The target is a tyrosine-type recombinase/integrase from a Leptospiraceae bacterium.

Target sequence: MNSKYIEKTDKVFMRNLSGFIRELNSGELQQIWKAAAGHPGRLLIRILWETGMQLREAVALKIEDVNLDAGTIRIVATEESALRRGKGRGITGKRKRKERWISIPPVLYYPLCRACHGRDASEFLCYCRHPHAPLSSRTLECFLKQLGERLNLEPLASSHLRDTFILFNLRNGIPAEALQQHLGYRNKQPLKRYMRYLGLHARELRSPARYLEQRRA

Starting nanobody, numbered sequentially along the chain: QVQLVESGGGLVQAGGSLRLSCAVSGRYFGPLLLGWFRQAPGKEREFVAGIDLVRGSTYVADSAKGRFTISRDNAKNSVYLQMDSLKPEDTALYYCAASITVSDGNLRKESKYHYWGQGTQVTVSS

Predicted structure:
């Protein structure tokens, strides 16, 4: 029998997983892709699970950020200090935007080629009405919620698509520091919960009784 | 995954030259930043030279400036370190290193590189 401390630790760990980490399989991702057909943010949704970008990074992508010849995507994030009230005027005169580049995943090459064809460099990659106004992150989150309900994949949020990318690559042996830098994290702290998830999940699968309990839900 | 294999090390007299090669391969990610580091006996590993494959820019440590040149073979997935006017102080184990992303900040820092080769020994005799 587990001690009170062991049992409490298990419950806290499981609670953290149930509220924050959701792993989607390839079939579920295909359902999401198909069901998003016609939506102006469809490509951004796929970019989330193929690259691990944050939603706010993805909605900010412009045509010029996609370099099909070099096979790269430029990701721009604003530093926290550039948004400080009362101490600075904004980004341009006093702060630099952080930039990072990632390689285009092979599965995104054709979709990105089609999306960029014949378009001006200053346009946002995905837009609703005006090509120089980005899609709202809030609107896209609401759409994902609606997709989750329609597909019986509740809960579905942008963070779960990022979770799926992170867990897939950790299982496949990416160095944690490389993944941290790819995702644009300042340190490895945000990855610790994923590493715990993989360790705990492995231990649970070693017990047939525990495996069967997880399936009953 | 990115795999790195160094070659070209050896023994050379002071004032001589060597060319190190780093063969790069990957299955899921393309490397975008490549660098050379070295570690002499009893010292910390230090940056020597780097190349940003997105922007095409190069960076060379002050101790190697004017003597070492980093370059890329566009036809091969290879990066080279040409080392001229070698000194006994250049004796070290030389490592090739890679990152799958390029970002703002200090690209000379070891923490930017998470794929490492086994290293190739360079020994410069007086």
């Amino acid at each position: 029998m587990n001690s009170k401390y062991i049992e409490k630790t298990d419950k806290v760990f499981m609670r953290n997983l149930s509220g924050f980490i959701r792993e989607l399989n390839s079939g579920e991702l295909q359902q999401i892709w198909k069901a998003a057909a016609g939506h102006p943010g469809r490509l951004l949704i796929r970019i989330l699970w193929e690259t691990g970008m944050q939603l706010r990074e993805a909605v900010a992508l412009k045509i010029e950020d996609v370099n099909l010849d070099a096979g790269t995507i430029r990701i721009v994030a604003t530093e926290e200090s550039a948004l400080r009230r009362g101490k600075g005027r904004g980004i341009t005169g006093k702060r630099k935007r952080k930039e990072r580049w990632i390689s285009i995943p092979p599965v995104l090459y054709y979709p990105l080629c089609r999306a960029c064809h014949g378009r001006d460099a200053s346009e946002f990659l995905c837009y609703c009405r005006h090509p120089h106004a980005p899609l709202s992150s809030r609107t896209l989150e609401c759409f994902l919620k609606q997709l989750g309900e329609r597909l019986n994949l509740e809960p579905l949020a942008s963070s779960h698509l990022r979770d799926t990318f992170i867990l897939f690559n950790l299982r496949n042996g990416i160095p944690a520091e490389a993944l941290q830098q790819h995702l644009g994290y300042r340190n490895k702290q945000p990855l610790k919960r994923y590493m715990r998830y993989l360790g705990l999940h492995a231990r649970e699968l070693r017990s047939p009784a525990r495996y069967l309990e997880q399936r009953r839900a | 995954q990115v795999q790195l294999v160094e070659s070209g090390g050896g023994l050379v007299q002071a004032g001589g030259s060597l060319r190190l090669s780093c063969a790069v391969s990957g299955r899921y990610f393309g490397p975008l930043l490549l660098g050379w580091f070295r570690q002499a006996p009893g010292k910390e590993r230090e940056f020597v030279a780097g190349i940003d494959l997105v922007r095409g820019s190069t960076y060379v440590a002050d101790s190697a400036k004017g003597r070492f040149t980093i370059s890329r073979d566009n036809a091969k997935n290879s990066v080279y370190l040409q080392m001229d006017s070698l000194k006994p102080e250049d004796t070290a184990l030389y490592y090739c290193a890679a990152s799958i992303t390029v970002s703002d900040g200090n690209l000379r820092k070891e923490s930017k590189y998470h794929y490492w080769g086994q290293g190739t020994q360079v020994t410069v005799s007086s």

All structures and outcomes here come from a prediction model, not from measurement, and real binding may differ.

What happens when the starting nanobody takes F29Q in CDR1 and H114D in CDR3?

Prediction: The modelled interaction gets much weaker, and the mutant has no reliable placement. F29 had rested against target F165, N169 and I174, while H114 lay along target E177, A178 and Q181, hydrogen-bonding to Q181. Glutamine probably suits the largely hydrophobic patch poorly, and aspartate may be repelled by E177. The starting design remains the baseline.

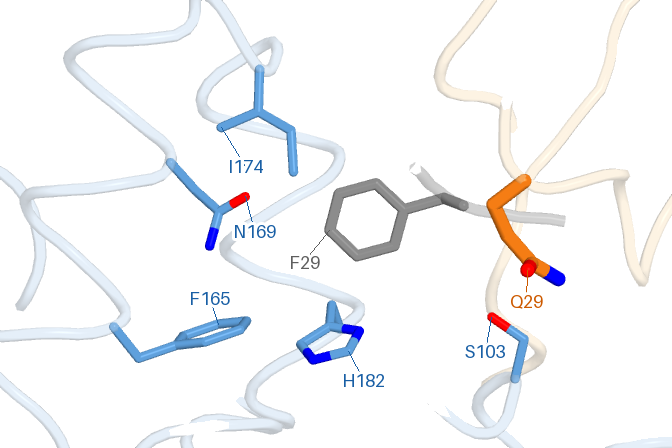
F29Q on the earlier pose near target F165, N169 and I174, with the old side chain gray, the new one orange and target residues blue. These views use one predicted model apiece and draw its polar contacts as dashes; the text counts only contacts that most of the models share.

How does the nanobody fare with G30H in CDR1 and T101Y in CDR3?

Prediction: Predicted affinity decreases sharply, with no dependable pose. G30 only grazed target S103, but T101 hydrogen-bonded to the backbone of target W101 and touched Q181 and H182. A tyrosine may be too large for that spot, though the histidine could contribute too. Neither swap is kept.

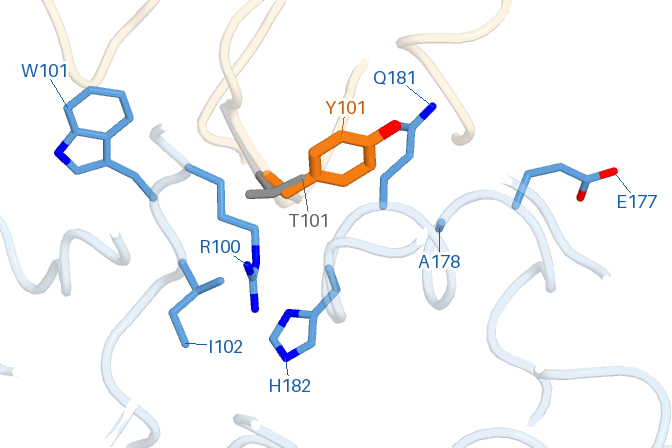
T101Y on the earlier pose, among target W101, Q181 and H182.

What do the CDR1 swaps G30N and L32D do?

Prediction: Predicted binding is far weaker, and again the model cannot place the nanobody with confidence. G30 made little contact, whereas L32 sat against the target's strand residues T72, W101 and I102. Burying a charged aspartate there is likely to be costly. The baseline stays.

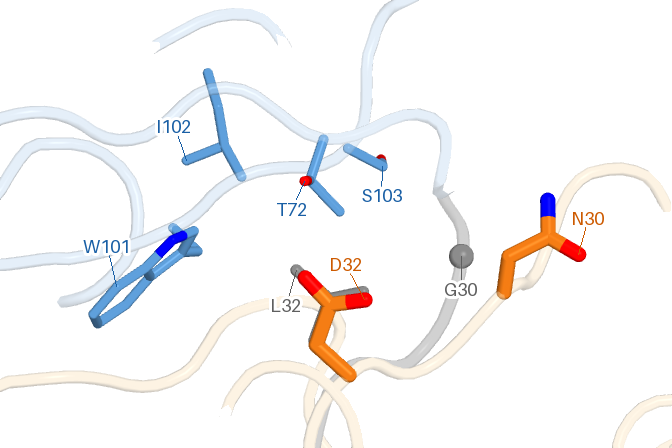
L32D and G30N on the earlier pose, beside target T72, W101, I102 and S103.

What follows from F29I together with V54Y in CDR2?

Prediction: The modelled interaction gets weaker, and the nanobody docks differently. I29 keeps target F165 and I174, reaches A178, L179 and H182, and makes a backbone hydrogen bond to N169. Y54 touches target W101, as valine did. These contacts do not explain the loss, and both swaps are dropped.

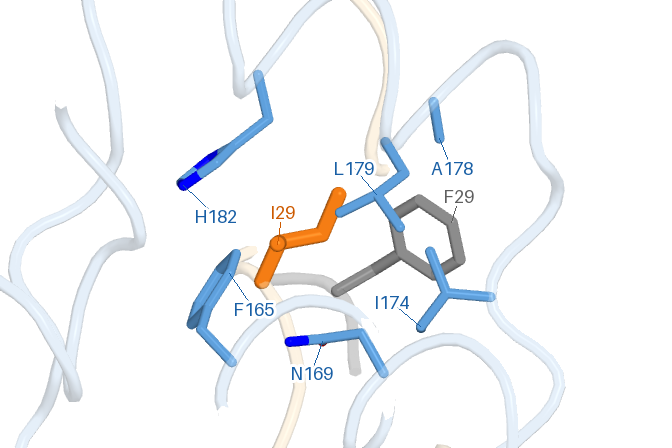
F29I near target F165, I174, L179 and H182, with the old binder laid onto the new pose.

What is the effect of T101E and K112S, both in CDR3?

Prediction: Predicted affinity is about the same, although the pose differs. E101 lies against target A178 and Q181, giving up threonine's hydrogen bond to target W101 and its contact with H182. K112 only brushed target Q181, and S112 has no lasting contact. The new arrangement seems to compensate for what is lost, but the baseline is unchanged.

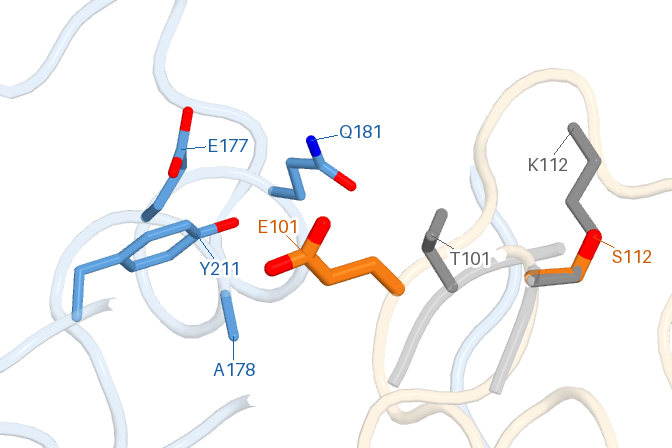
T101E and K112S near target E177, A178 and Q181, with the old binder laid onto the new pose.

How does G30H do when paired with L32F?

Prediction: Predicted binding is much weaker. H30 makes a backbone hydrogen bond to target S103, and F32 keeps target W101 and I102 but trades T72 for S103. The pose shifts, so that binder R27 forms a salt bridge with target E50 and binder Y28 meets E50 and F165. Meanwhile CDR3 loses its contacts with target R100 and H182, and the backbone hydrogen bond between binder V102 and target W101. The CDR1 gains apparently cannot make up for this, and the mutant is set aside.

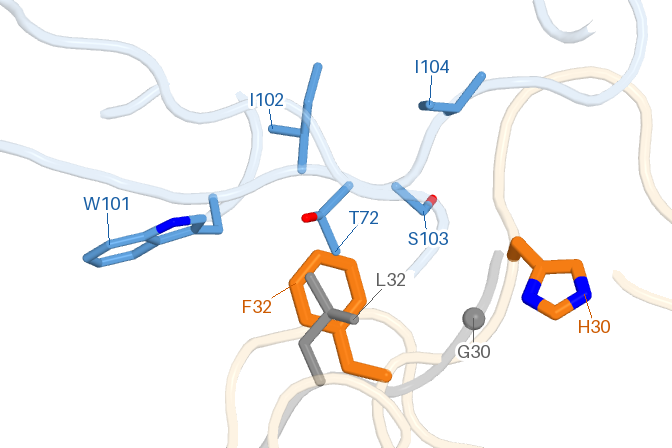
L32F and G30H beside target T72, W101, I102 and S103.

What comes of L32I with Y115R in CDR3?

Prediction: Predicted affinity decreases. I32 loses leucine's steady contact with the target strands. R115 leaves target P175 and A178, where tyrosine lay, and only skims N172, G173 and I174. The pose slides, again bringing binder R27 and Y28 to target E50 while pulling binder V102 off target W101. Shape may matter at position 32, since isoleucine is just as hydrophobic as leucine. Neither swap is retained.

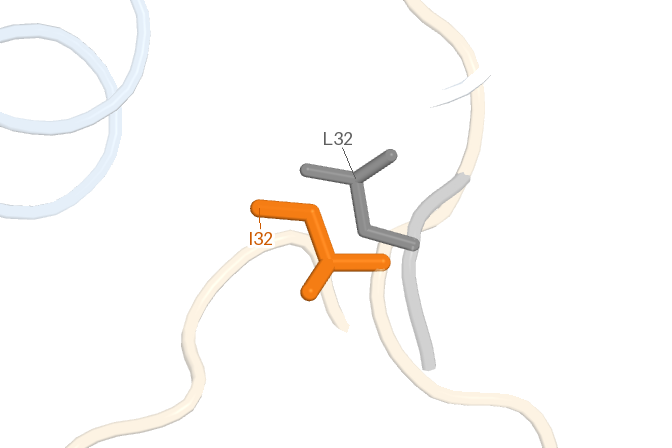
L32I with the old binder laid onto the new pose, where no target residue is close enough to be drawn.

What happens with Y28K in CDR1 and S103E in CDR3?

Prediction: The modelled interaction gets much stronger. Y28 had no steady partner, while K28 lies against target F168, as lysine's long aliphatic stem allows. Binder S103 touched target R100, and E103 instead hydrogen-bonds to target Q181. Both new contacts plausibly help, but their shares cannot be separated. This mutant becomes the baseline.

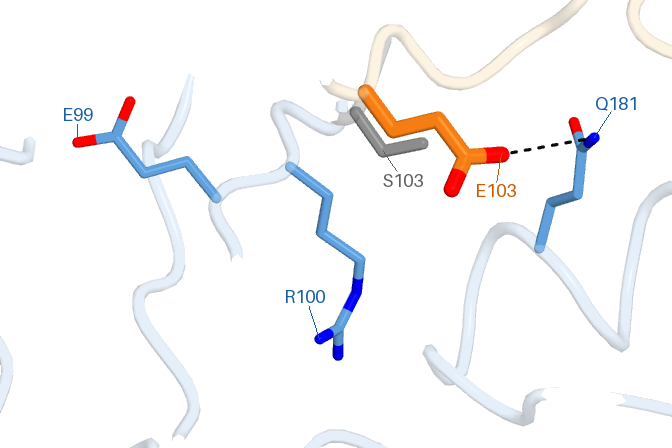
Binder S103E near target E99, R100 and Q181.

What do F29S and the CDR2 swap R55L do to this baseline?

Prediction: Predicted affinity decreases steeply, and no trustworthy pose emerges. F29 had been nestled against target F165, N169 and H182, and R55 against target W101. Serine is probably too small and polar to replace the ring, although losing the arginine may also count. Both are discarded.

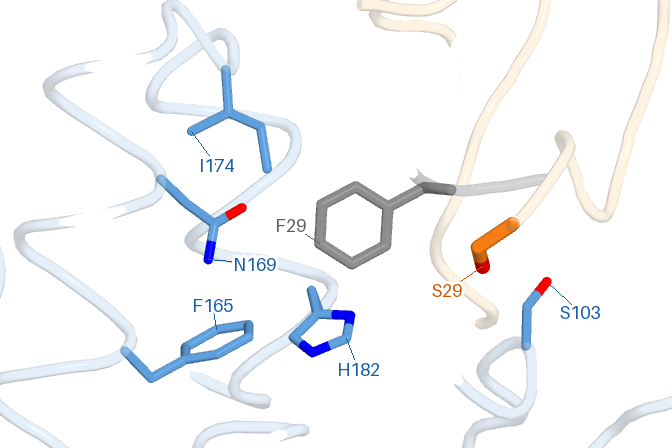
F29S on the earlier pose, facing target F165, N169, I174 and H182.

How does L32F fare alongside H114S?

Prediction: Predicted binding is far weaker, with the nanobody's position uncertain. Phenylalanine may crowd the site that L32 occupied against target T72, W101, I102 and S103. Serine is likely too short to match the reach of H114 across target E177, A178 and Q181. The baseline holds.

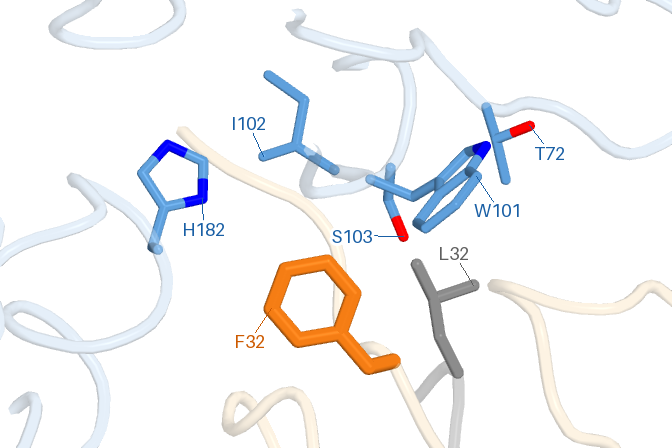
L32F beside target T72, W101, I102 and S103.

What is the result of V54P with Y115H?

Prediction: The modelled interaction gets much weaker. P54 still touches target W101, and H115 keeps target P175 but loses A178. Binder T101 exchanges contact with target R100 for a hydrogen bond to the backbone of target W101. The smaller, more polar ring at 115 may cover its patch less well, but these modest changes hardly account for so large a drop. The swaps are not kept.

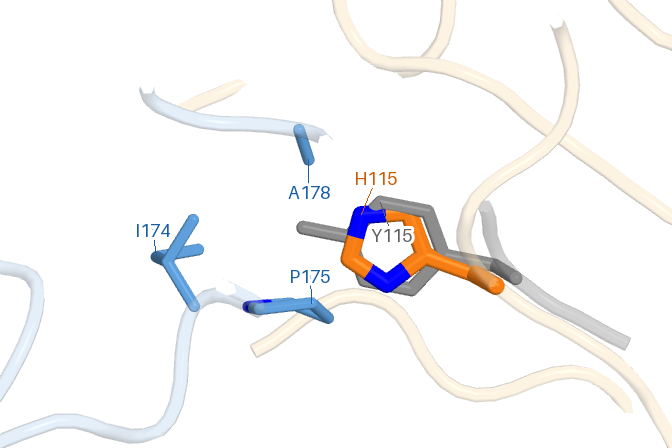
Y115H next to target I174, P175 and A178.

And if Y115H is combined with E103L?

Prediction: Predicted affinity decreases greatly. H115 again holds only target P175, and L103 touches target Q181 but cannot hydrogen-bond to it as glutamate did. Binder K28 gains a salt bridge with target E50, and binder D104 leaves the like charge of target E99, yet these do not offset the loss. Y115H is shared with the previous mutant, which casts suspicion on it without isolating it. The baseline stands.

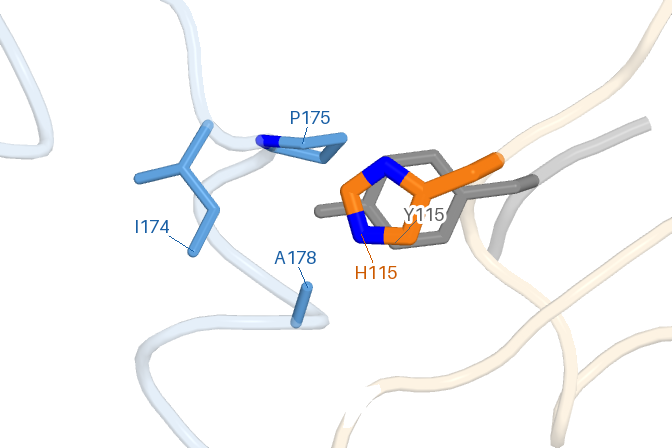
Y115H beside target I174, P175 and A178.

What do the CDR3 swaps I100W and Y115P bring?

Prediction: Predicted binding is much weaker, and the model finds no convincing pose. I100 sat in light contact with both the target's W101–S103 strand and its I174, A178 and H182, a space that may not accommodate tryptophan. Proline removes the ring that covered target P175 and A178, and it constrains the backbone. Neither is adopted.

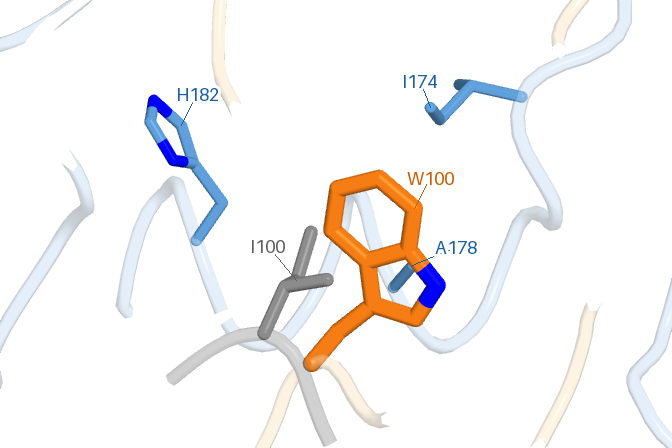
I100W on the earlier pose, near target I174, A178 and H182.

How about I100L with H114L?

Prediction: The modelled interaction gets far weaker, leaving no credible placement. Leucine changes the branching at the lightly touching position 100, and at 114 it cannot supply histidine's hydrogen bond to target Q181. Aspartate, serine and leucine at 114 have each accompanied a lost pose, suggesting that the polar ring matters, though each came with another swap. The baseline is retained.

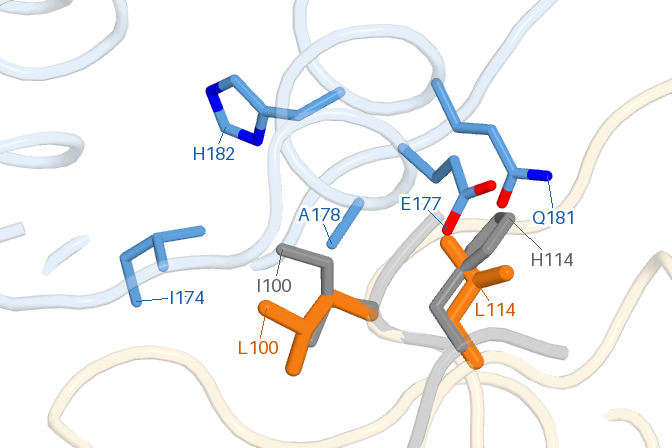
H114L and I100L on the earlier pose, near target E177, A178, Q181 and H182.

What happens with G30R in CDR1 and V102W in CDR3?

Prediction: Predicted binding is stronger. R30 keeps the backbone hydrogen bond to target S103 that glycine makes in this baseline, and adds hydrogen bonds to the backbone of target A70 and G71. Arginine's length and hydrogen-bond donors seem well suited to that loop. Binder W102 preserves valine's backbone pairing and side-chain contact with target W101, with a broader surface that may also help. Binder R55 loses touch with W101, and binder D104 moves away from the like-charged target E99. Both swaps enter the baseline.

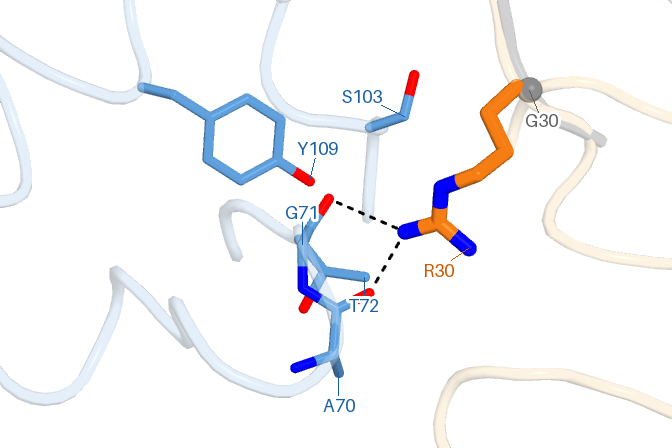
G30R near target A70, G71, T72 and S103.

What is the effect of K28W and R30Q in CDR1?

Prediction: Predicted affinity decreases. W28 keeps target F168 and adds N172. Q30 retains the backbone bond to target S103 but loses those to A70 and G71. The shorter glutamine's failure to reach that loop is the likelier cause, though tryptophan may play a part. The baseline keeps K28 and R30.

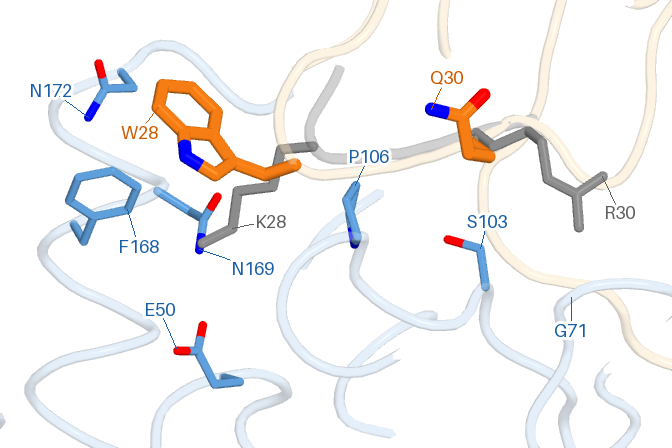
K28W and R30Q near target G71, S103, F168 and N172.

What do K28F and W102Y change?

Prediction: The modelled interaction is essentially unchanged. F28 touches target N172 as well as F168, and Y102 keeps tryptophan's backbone bond and contact with target W101. Binder D104 returns close to target E99. Both positions appear to allow some variety, and the baseline stays as it is.

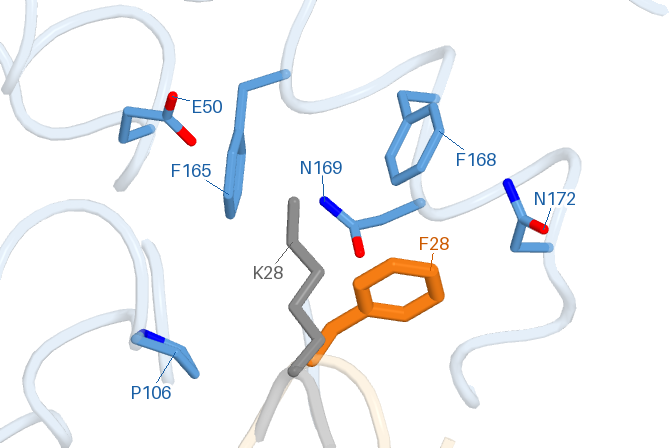
K28F near target F168, N169 and N172.

The best design overall carries Y28K, G30R, V102W and S103E, with a confidently modelled interface and much stronger predicted binding than the start.

Final sequence: QVQLVESGGGLVQAGGSLRLSCAVSGRKFRPLLLGWFRQAPGKEREFVAGIDLVRGSTYVADSAKGRFTISRDNAKNSVYLQMDSLKPEDTALYYCAASITWEDGNLRKESKYHYWGQGTQVTVSS

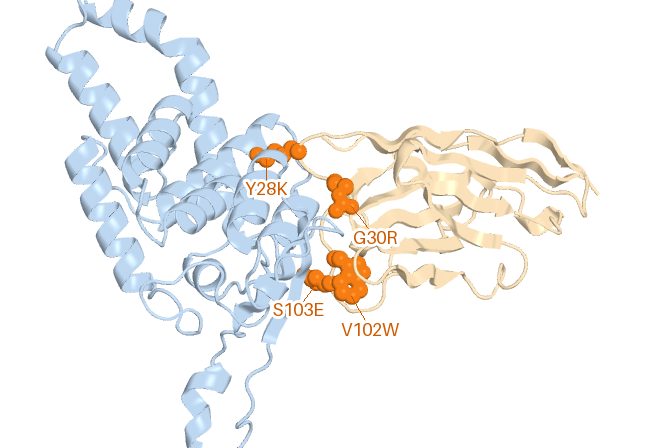
The whole final complex, with the target pale blue, the binder pale orange and side chains that differ from the start shown as orange spheres.

The predictions favor a binder that holds both the target's strand around W101 and its helical surface from F165 to H182, although paired swaps make each positional preference an inference. On the strand side, they favor leucine at binder 32, valine at 54, and a residue at 102, such as tryptophan or tyrosine, that lies on target W101 and preserves the backbone pairing. Arginine at 30 extends that hold to the backbone of target A70 and G71.

On the helical side, they favor phenylalanine at binder 29 against target F165, N169 and I174, histidine at 114 bonding to Q181, and tyrosine at 115 over P175 and A178. Binder 28 can meet target F168 with lysine or phenylalanine. Glutamate is favored at 103, although in the final model it rests on target R100 rather than bonding to Q181.

The predictions argue against small or polar replacements at binder 29, charge or altered shape at 32, bulky rings at 100 and 101, and giving up the rings at 114 and 115. A salt bridge to target E50 is not enough to compensate for losing contacts at these central sites.